# Changing a nanobody against a DUF7352 protein

The target, a DUF7352 domain-containing protein from a Candidatus Pacearchaeota archaeon (possibly just one domain): MTTIWKFPVNISDTLTIMMPKGARILTVDTQREQPCLWAVIDEDAPLVLREFVVRGTGHDLADIDDLAYVGTFQTQQGHLIWHLFERRIITLHDVDSGGSDDGDVKVGLTA

The starting binder, a 125-residue nanobody: QVQLQESGGGLVQAGGSLRLSCAASGRTEFLQDMGWFRQAPGKEREFVATINLLDGSTYYTDSVKGRFTISRDNAKNTVYLQMNSLKPDDTAVYYCAASVALLDDVSRPRDYKYWGQGTQVTVSS

Here is the predicted structure of the unmutated complex.
């Protein structure tokens, strides 16, 4: 049972959203001043927590390499511009002379 | 995990009133919509009412509008269904349901991840 669900996005330096495991995020946008995330989900999948960050245009992004961009949305009729990222778990594309598959990823920046 | 526990069902004469309660426990901070479904013997589970826990908006199936009122406590951990002017056709097991998604179509049971065990409501004529 594959479908699309919508989740509220609270504007915060970090936020956690409970989603069906394996959810594929489609986009973030603002619906009537409520920031929302839409994702393709499996209705039968167990729920897991996923971590996101919100940053305004011009804010520091010192940890950008650990973030995957999701989208940009506007609030206050376009006066405030926000960017949503998901916190990345460092994985197999770290081709290393040092350990691309040490089991768990080398996670320096996520919980 | 979230657990939902209904209470307040029972036997009542037509025209009477009942108030159902649904207490949520566990990771309730991620719930977005809570509501009530009902199932009469031999019938499919049908939508009754829902409340959006973010903004308090309510929606009702047509057959209960004006008779049933859904509400919540201030902590949003308990929702209530006040059922007035009850009819024999309201006889069913009433289930509390909750979703972690913010729903536009609130009437689909499969969009609710958590369910209570149900409470029987019987309306005698």
């Amino acid at each position: 049972m594959t479908t699309i669900w919508k989740f509220p996005v609270n504007i915060s330096d970090t936020l956690t959203i409970m989603m069906p495991k394996g959810a594929r995020i489609l986009t973030v946008d603002t619906q009537r001043e409520q920031p929302c995330l839409w994702a393709v989900i499996d209705e039968d999948a167990p729920l897991v927590l996923r971590e996101f960050v919100v940053r305004g245009t011009g804010h520091d992004l010192a940890d950008i390499d650990d973030l995957a961009y999701v989208g940009t949305f506007q609030t206050q009729q376009g006066h405030l511009i926000w960017h949503l990222f998901e916190r990345r778990i460092i994985t197999l594309h770290d081709v290393d002379s040092g350990g691309s598959d040490d089991g768990d990823v080398k996670v320096g920046l996520t919980a | 995990q979230v657990q939902l526990q209904e209470s307040g069902g029972g036997l009542v004469q037509a025209g009477g009133s009942l108030r159902l309660s649904c207490a949520a426990s566990g990771r309730t901070e991620f719930l977005q919509d809570m509501g009530w479904f009902r199932q009469a013997p031999g019938k499919e589970r049908e939508f009754v009412a829902t409340i959006n826990l973010l903004d308090g908006s309510t929606y009702y199936t047509d057959s209960v509008k004006g008779r049933f009122t859904i509400s919540r406590d201030n902590a949003k951990n308990t929702v209530y269904l006040q059922m007035n002017s009850l009819k024999p056709d309201d006889t069913a097991v009433y289930y509390c349901a909750a979703s972690v998604a913010l729903l536009d179509d609130v009437s689909r049971p499969r969009d609710y991840k958590y369910w209570g065990q149900g409470t029987q409501v019987t309306v005698s004529s």

Numbering runs sequentially along each chain and follows no antibody scheme. Every structure and binding outcome here is computed, and none has been measured.

The site spans the target's strand residues W5, K6, F7, P8, T16, M18, L47 and L49, beside an acidic loop carrying E43 and D44. From the binder's first binding loop, CDR1, F30 lies against target T16, M18 and L49. The third loop, CDR3, supplies most other contacts: V100, A101 and Y114 cover nonpolar side chains, L102 pairs its backbone with that of target K6, and R110 forms a salt bridge with target E43. Each step alters the best design so far, called the parent.

Step 1. The changes are A101->T/D111->L. Binder A101 rests on target W5, while D111 hydrogen-bonds to W5 and sits near the like-charged target E43. If this pair is introduced, the predicted verdict is impairment, and the parent stays. Both new residues pack against W5, and T101 hydrogen-bonds to the target K6 backbone, but binder R110 stops packing on E43. An added hydrogen bond does not guarantee a gain, though neither change can be blamed alone.

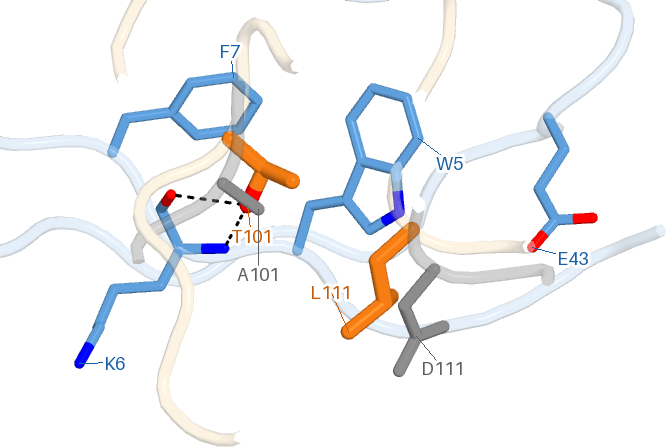
Binder A101->T/D111->L is shown near target W5, K6, F7 and E43, with old side chains gray, new ones orange and target residues blue. Each close-up shows one of several predicted models, with close polar atoms joined by dashes; only those that persist from model to model count as bonds in the text.

Step 2. A101->V/D111->L replaces the same binder residues, both in contact with target W5. The binder bearing this pair is predicted to underperform the parent by a wide margin, and cannot be placed reliably on the target. Only position 101 differs from step 1. Valine is about the size of threonine but lacks its hydroxyl, suggesting that the hydrogen bond partly offsets the cost of extra bulk.

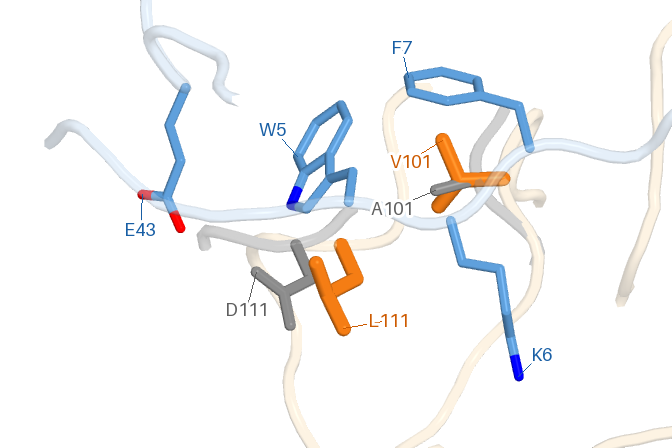
Binder A101->V/D111->L is shown beside target W5, K6, F7 and E43.

Step 3. A101->F/R110->N alters the alanine on target W5 and the arginine bridging to target E43. Together the changes decrease the binder's predicted affinity, and they are dropped. The modelled arrangement is too uncertain to yield contacts. A ring may crowd the alanine's space, and neutral asparagine cannot form a salt bridge, so either could contribute.

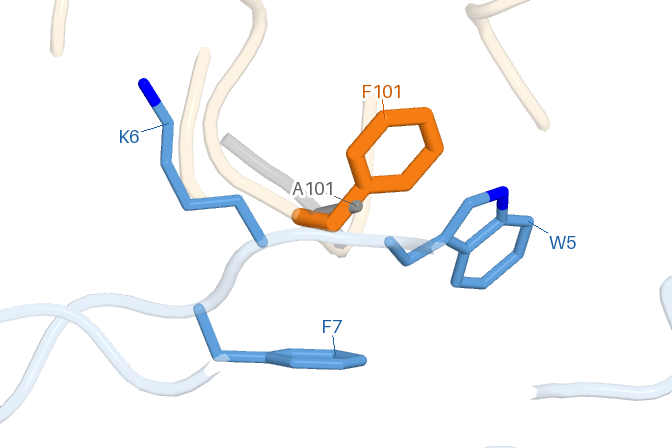
Binder A101->F is shown with target W5, K6 and F7.

Step 4. V100->I/D111->E adds a carbon both to the valine on target M18 and L47 and to the aspartate bonded to target W5. With these included, the binder is expected to trail the parent. I100 now reaches W5 as well, but E111 holds no lasting contact, and binder K113 loses its hydrogen bond to the target A45 backbone. The lost polar contacts may outweigh the added packing.

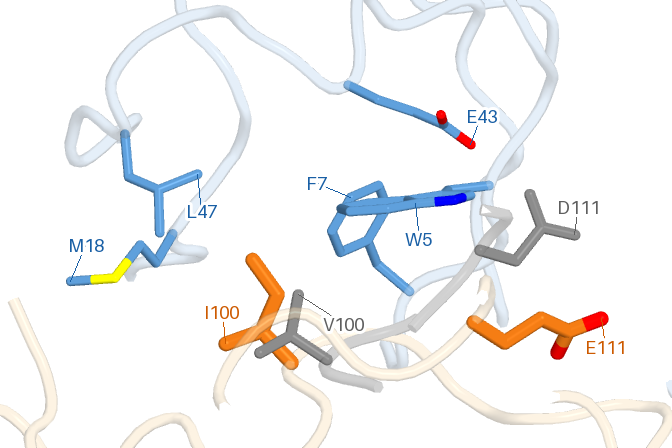
Binder V100->I/D111->E is shown among target W5, M18, E43 and L47.

Step 5. In F30->L/L54->G, the phenylalanine lies on target T16, M18 and L49, while the CDR2 leucine has no stable contact. If both are replaced, the computed verdict is severe impairment. No trustworthy complex emerges. Leucine may cover the patch less well than a flat ring, or glycine may loosen CDR2.

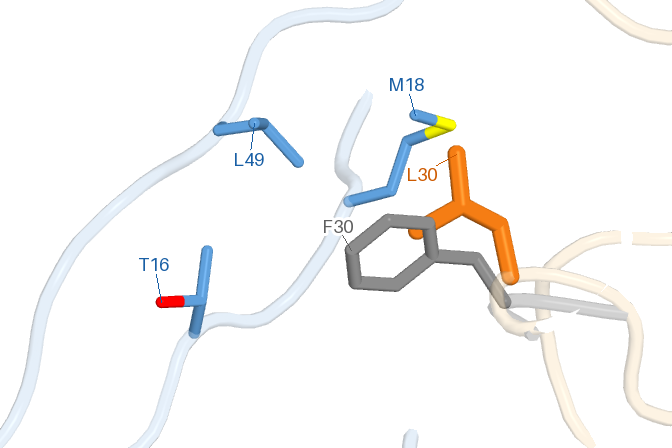
Binder F30->L is laid onto the parent's pose beside target T16, M18 and L49.

Step 6. D111->G removes the side chain that hydrogen-bonds to target W5 and lies close to target E43. The binder bearing it is predicted to outperform the parent, and becomes the new parent. G111 only grazes W5, but binder A101 gains packing on target F7, and binder K113 on W5. Relief of charge repulsion probably helps, along with room for the loop to settle. Leucine also removes the charge, but its effect in steps 1 and 2 is entangled with position 101.

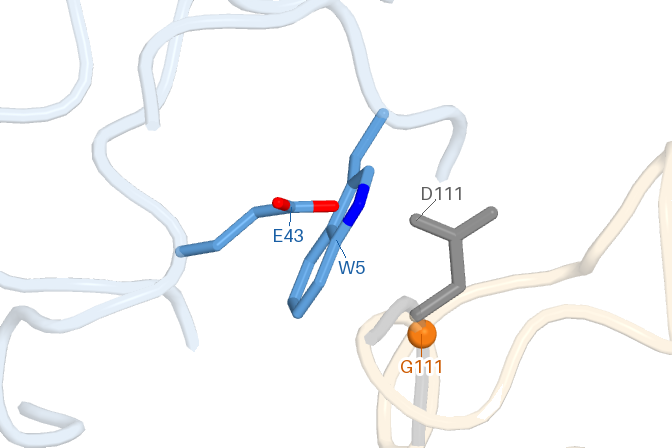
Binder D111->G is shown with target W5 and E43.

Step 7. S57->D adds a negative charge at a CDR2 position that makes no regular contact with the target. The change leaves predicted affinity about where it is, and is not kept. D57 finds no partner either, which probably explains the indifference.

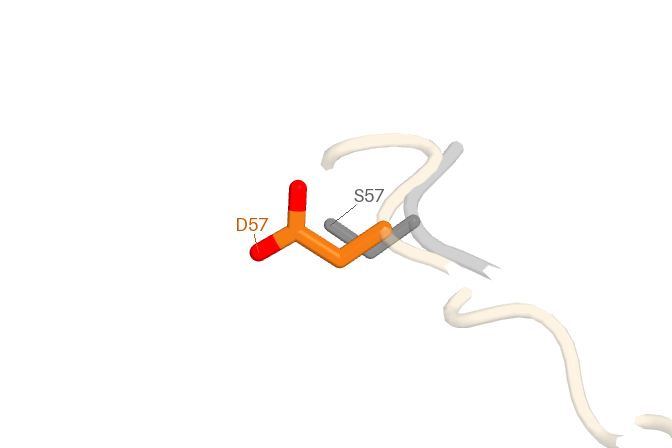
Binder S57->D is shown with no target residue near enough to draw.

Step 8. M34->I/G111->S changes a CDR1 methionine without lasting target contact and the glycine that grazes target W5. With both included, the binder is expected to track the parent closely, so the parent stays. I34 remains out of contact and S111 just brushes W5. Position 111 appears to tolerate a small, neutral side chain.

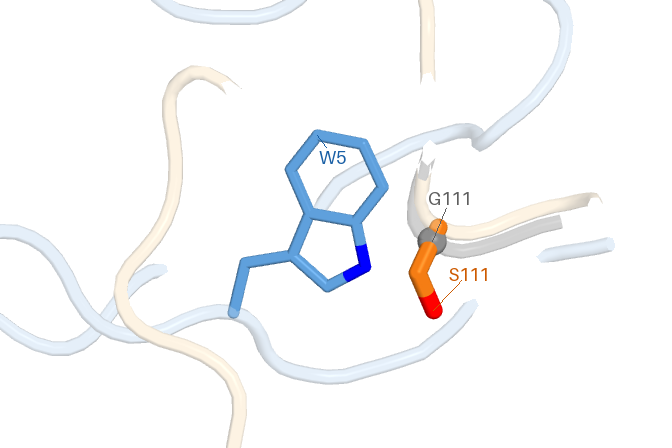
Binder G111->S is shown next to target W5.

Step 9. L102->F enlarges the leucine that packs against target K6 and P8 and shares a backbone hydrogen bond with K6. If it is introduced, the predicted verdict is impairment. F102 keeps those interactions and also reaches target Q34 and C36, so the contacts do not explain the loss. This isolated change shows that touching more of the target need not mean fitting it better.

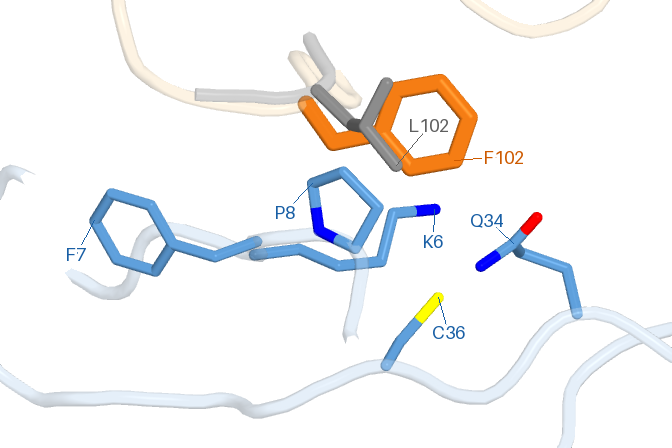
Binder L102->F is shown among target K6, P8, Q34 and C36.

Step 10. V100->I/L102->M alters the valine on target M18 and L47 and the leucine on target K6 and P8. The binder bearing both is modelled as weaker than the parent. I100 adds target W5 and M102 adds target C36, but binder A101 loses its packing on target F7, and binder K113 on W5. Those contacts arrived in step 6, so the new side chains may disturb how the loop sits.

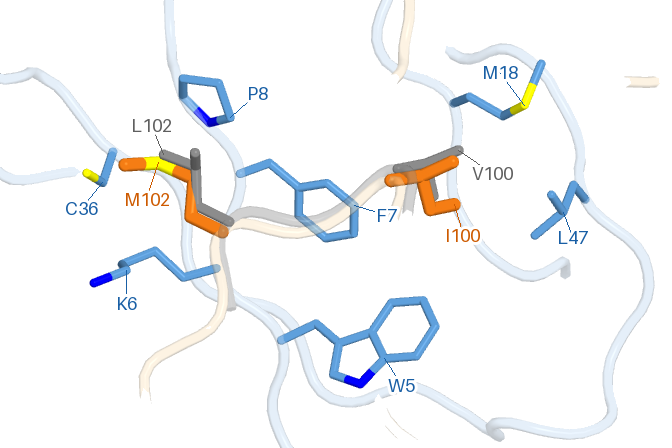
Binder V100->I/L102->M is shown with target W5, K6, P8, M18, C36 and L47.

Step 11. D104->Q/G111->I replaces an aspartate salt-bridged to target K6 and the glycine beside target W5. The pair lowers computed affinity. Q104 loses hold of the target, while I111 merely skims W5 and target E43. The likely cost is the missing charge pair, the added bulk at 111, or both.

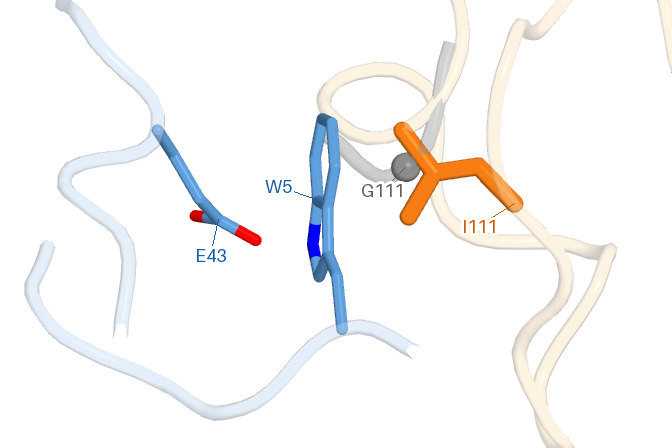
Binder G111->I is shown near target W5 and E43.

Step 12. R27->L/R108->N removes an arginine that brushes target L49 and another that, in this parent, forms a salt bridge with target E43. With these included, the binder is expected to underperform the parent. L27 packs on target M18, and binder L102 and R110 gain target F7 and M1 respectively. However, N108 has no steady partner and binder K113 leaves target W5. The new packing may be too little to repay the lost bridge.

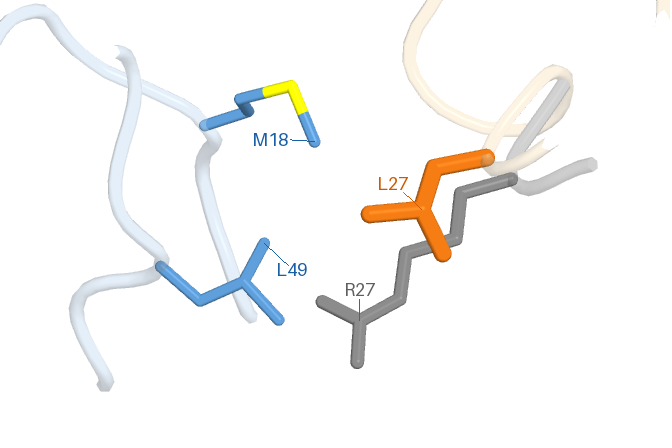
Binder R27->L is shown beside target M18 and L49.

Step 13. F30->L/A101->I changes the ring on target T16, M18 and L49 and the alanine on target W5 and F7. If both are introduced, the predicted verdict is a large impairment. The binder's placement is uncertain, so no contacts can be read. The result echoes earlier pairs, consistent with a preference for a ring at 30 and little bulk at 101, without separating the two.

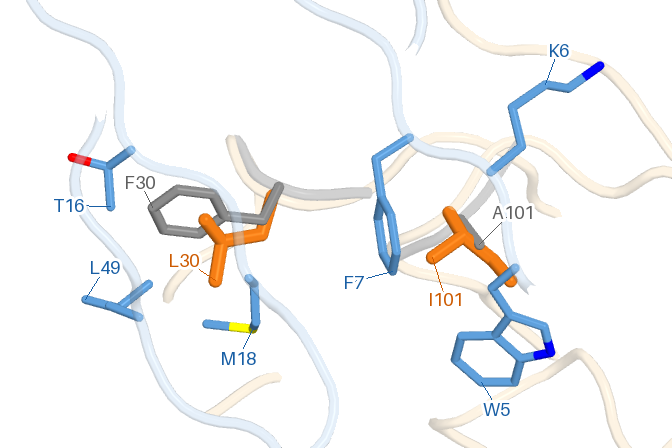
Binder F30->L/A101->I is laid onto the parent's pose near target W5, F7, T16, M18 and L49.

Step 14. R27->Y/R110->K alters the arginine at the edge of target L49 and the one now bridging to target E43 and D44. The binder bearing this pair falls below the parent in predicted binding. Y27 lies against target M18, but K110 only glances off target W5 and E43. Lysine keeps the charge yet loses the bridges, suggesting that arginine's reach and broad, hydrogen-bonding tip matter.

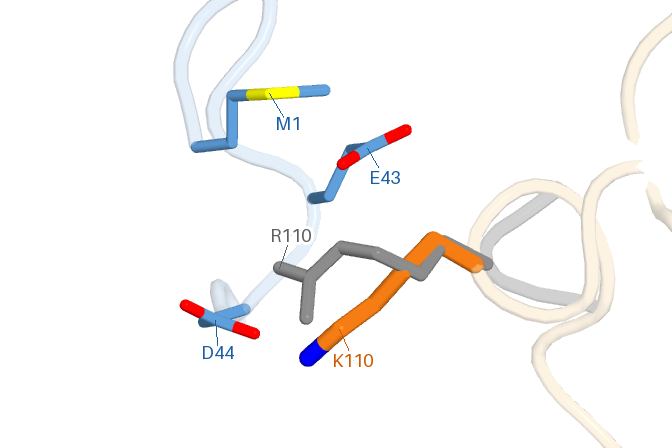
Binder R110->K is shown with target M1, E43 and D44.

Step 15. In D33->L/K113->P, the CDR1 aspartate has no stable target contact, while the lysine packs on target W5 and L47 and hydrogen-bonds to the backbone of target E43 and A45. The changes increase predicted affinity, and both are carried forward. P113 keeps the packing without the hydrogen bonds, L33 stays off the target, and binder L103 gains contact with W5. Proline may stiffen CDR3 in a useful shape, though an indirect effect of L33 is also possible.

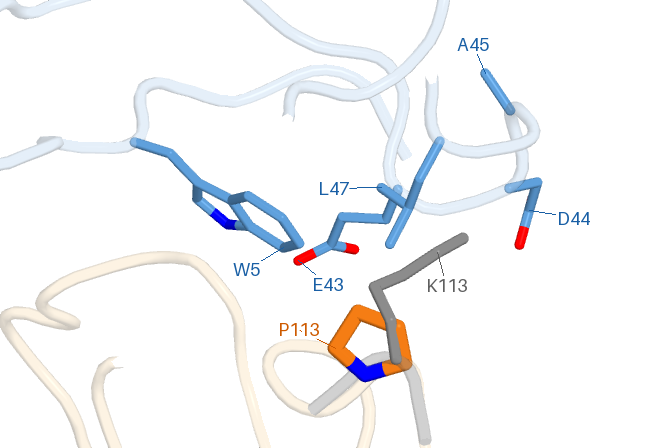
Binder K113->P is shown among target W5, E43, A45 and L47.

Step 16. R110->Y puts an aromatic ring in place of the arginine paired with target E43 and D44. As long as it is included, the binder is expected to fall far short of the parent. Y110 makes only faint contact with target W5 and E43, and the salt bridges vanish. Because the change comes alone, it is the clearest evidence that the acidic loop favors arginine here.

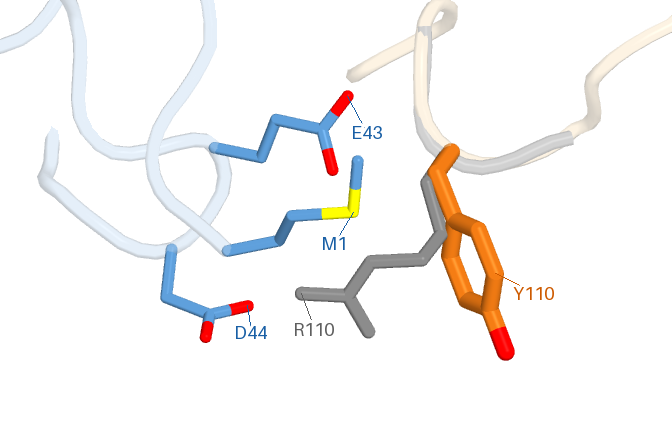
Binder R110->Y is shown near target M1, E43 and D44.

Step 17. L103->F/G111->Y replaces the leucine resting on target W5 and the glycine that grazes it. If these rings are introduced, the computed verdict is impairment. F103 still packs on W5, and Y111 scarcely meets W5 and target E43. Binder R110 gains packing on E43, but R108 loses its bridge there and L102 its packing on target K6. The extra bulk may displace neighboring parts of CDR3.

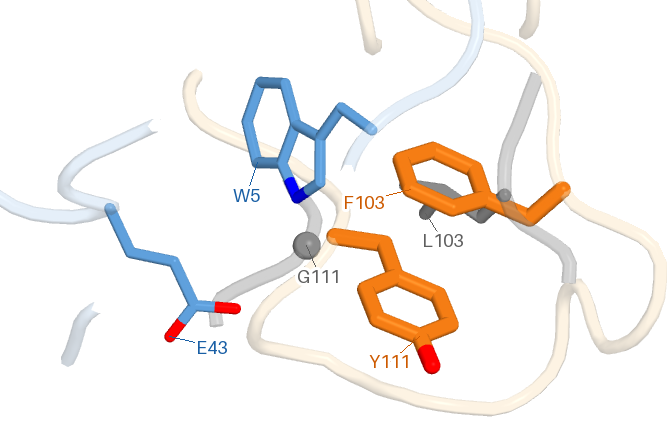
Binder L103->F/G111->Y is shown beside target W5 and E43.

Step 18. F30->Y/T58->L adds a hydroxyl to the ring on target T16, M18 and L49 and replaces a CDR2 threonine with no lasting contact. The binder bearing both is predicted to outperform the parent, and takes its place. Y30 preserves the packing and adds a hydrogen bond to T16, while L58 remains out of contact. Tyrosine is the more plausible source of the gain, although neither change is tested alone.

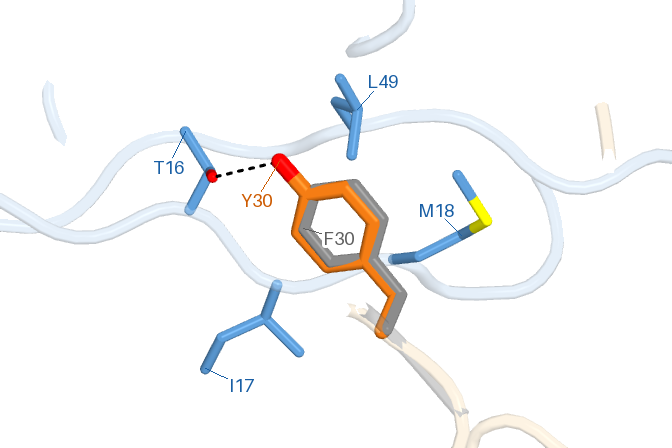
Binder F30->Y is shown with target T16, I17, M18 and L49.

The best design overall carries F30->Y/D33->L/T58->L/D111->G/K113->P. It is predicted to bind far better than the starting nanobody, and its interface is modelled with confidence.

Its sequence is: QVQLQESGGGLVQAGGSLRLSCAASGRTEYLQLMGWFRQAPGKEREFVATINLLDGSLYYTDSVKGRFTISRDNAKNTVYLQMNSLKPDDTAVYYCAASVALLDDVSRPRGYPYWGQGTQVTVSS

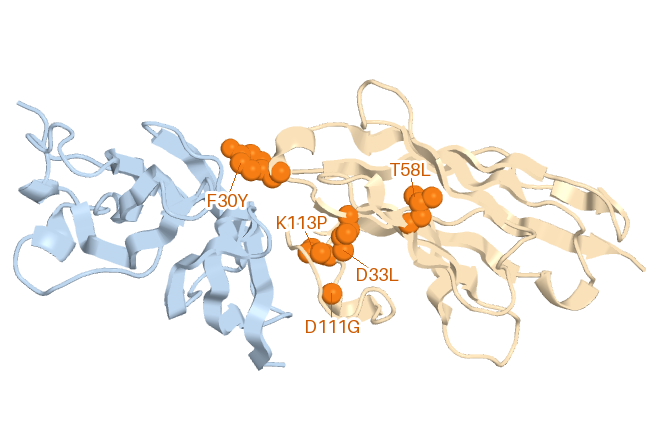
The whole final complex is shown with the target pale blue, the binder pale orange and the side chains that differ from the start as orange spheres.

On this target's strands, the predictions favor closely fitted, mostly nonpolar side chains. Binder position 30 suits an aromatic ring over target M18 and L49, with tyrosine also bonding to T16. In CDR3, V100, A101, L102, L103, P113 and Y114 cover the target surface from W5 through P8 and across M18 and L47, with L102 pairing its backbone to K6. Binder Q32 and L54 add packing around target P8.

At the acidic loop, the predictions favor arginine at binder position 110, and probably at 108, with a small neutral residue, glycine or serine, at 111. They argue against an acid at 111, replacing R110, or putting phenylalanine at 102. Less directly, since the evidence comes from paired changes, they disfavor leucine at 30 and extra bulk at 100, 101, 103 or 111. Added contact appears to be worth little when it costs the salt bridges or unsettles CDR3 against target W5.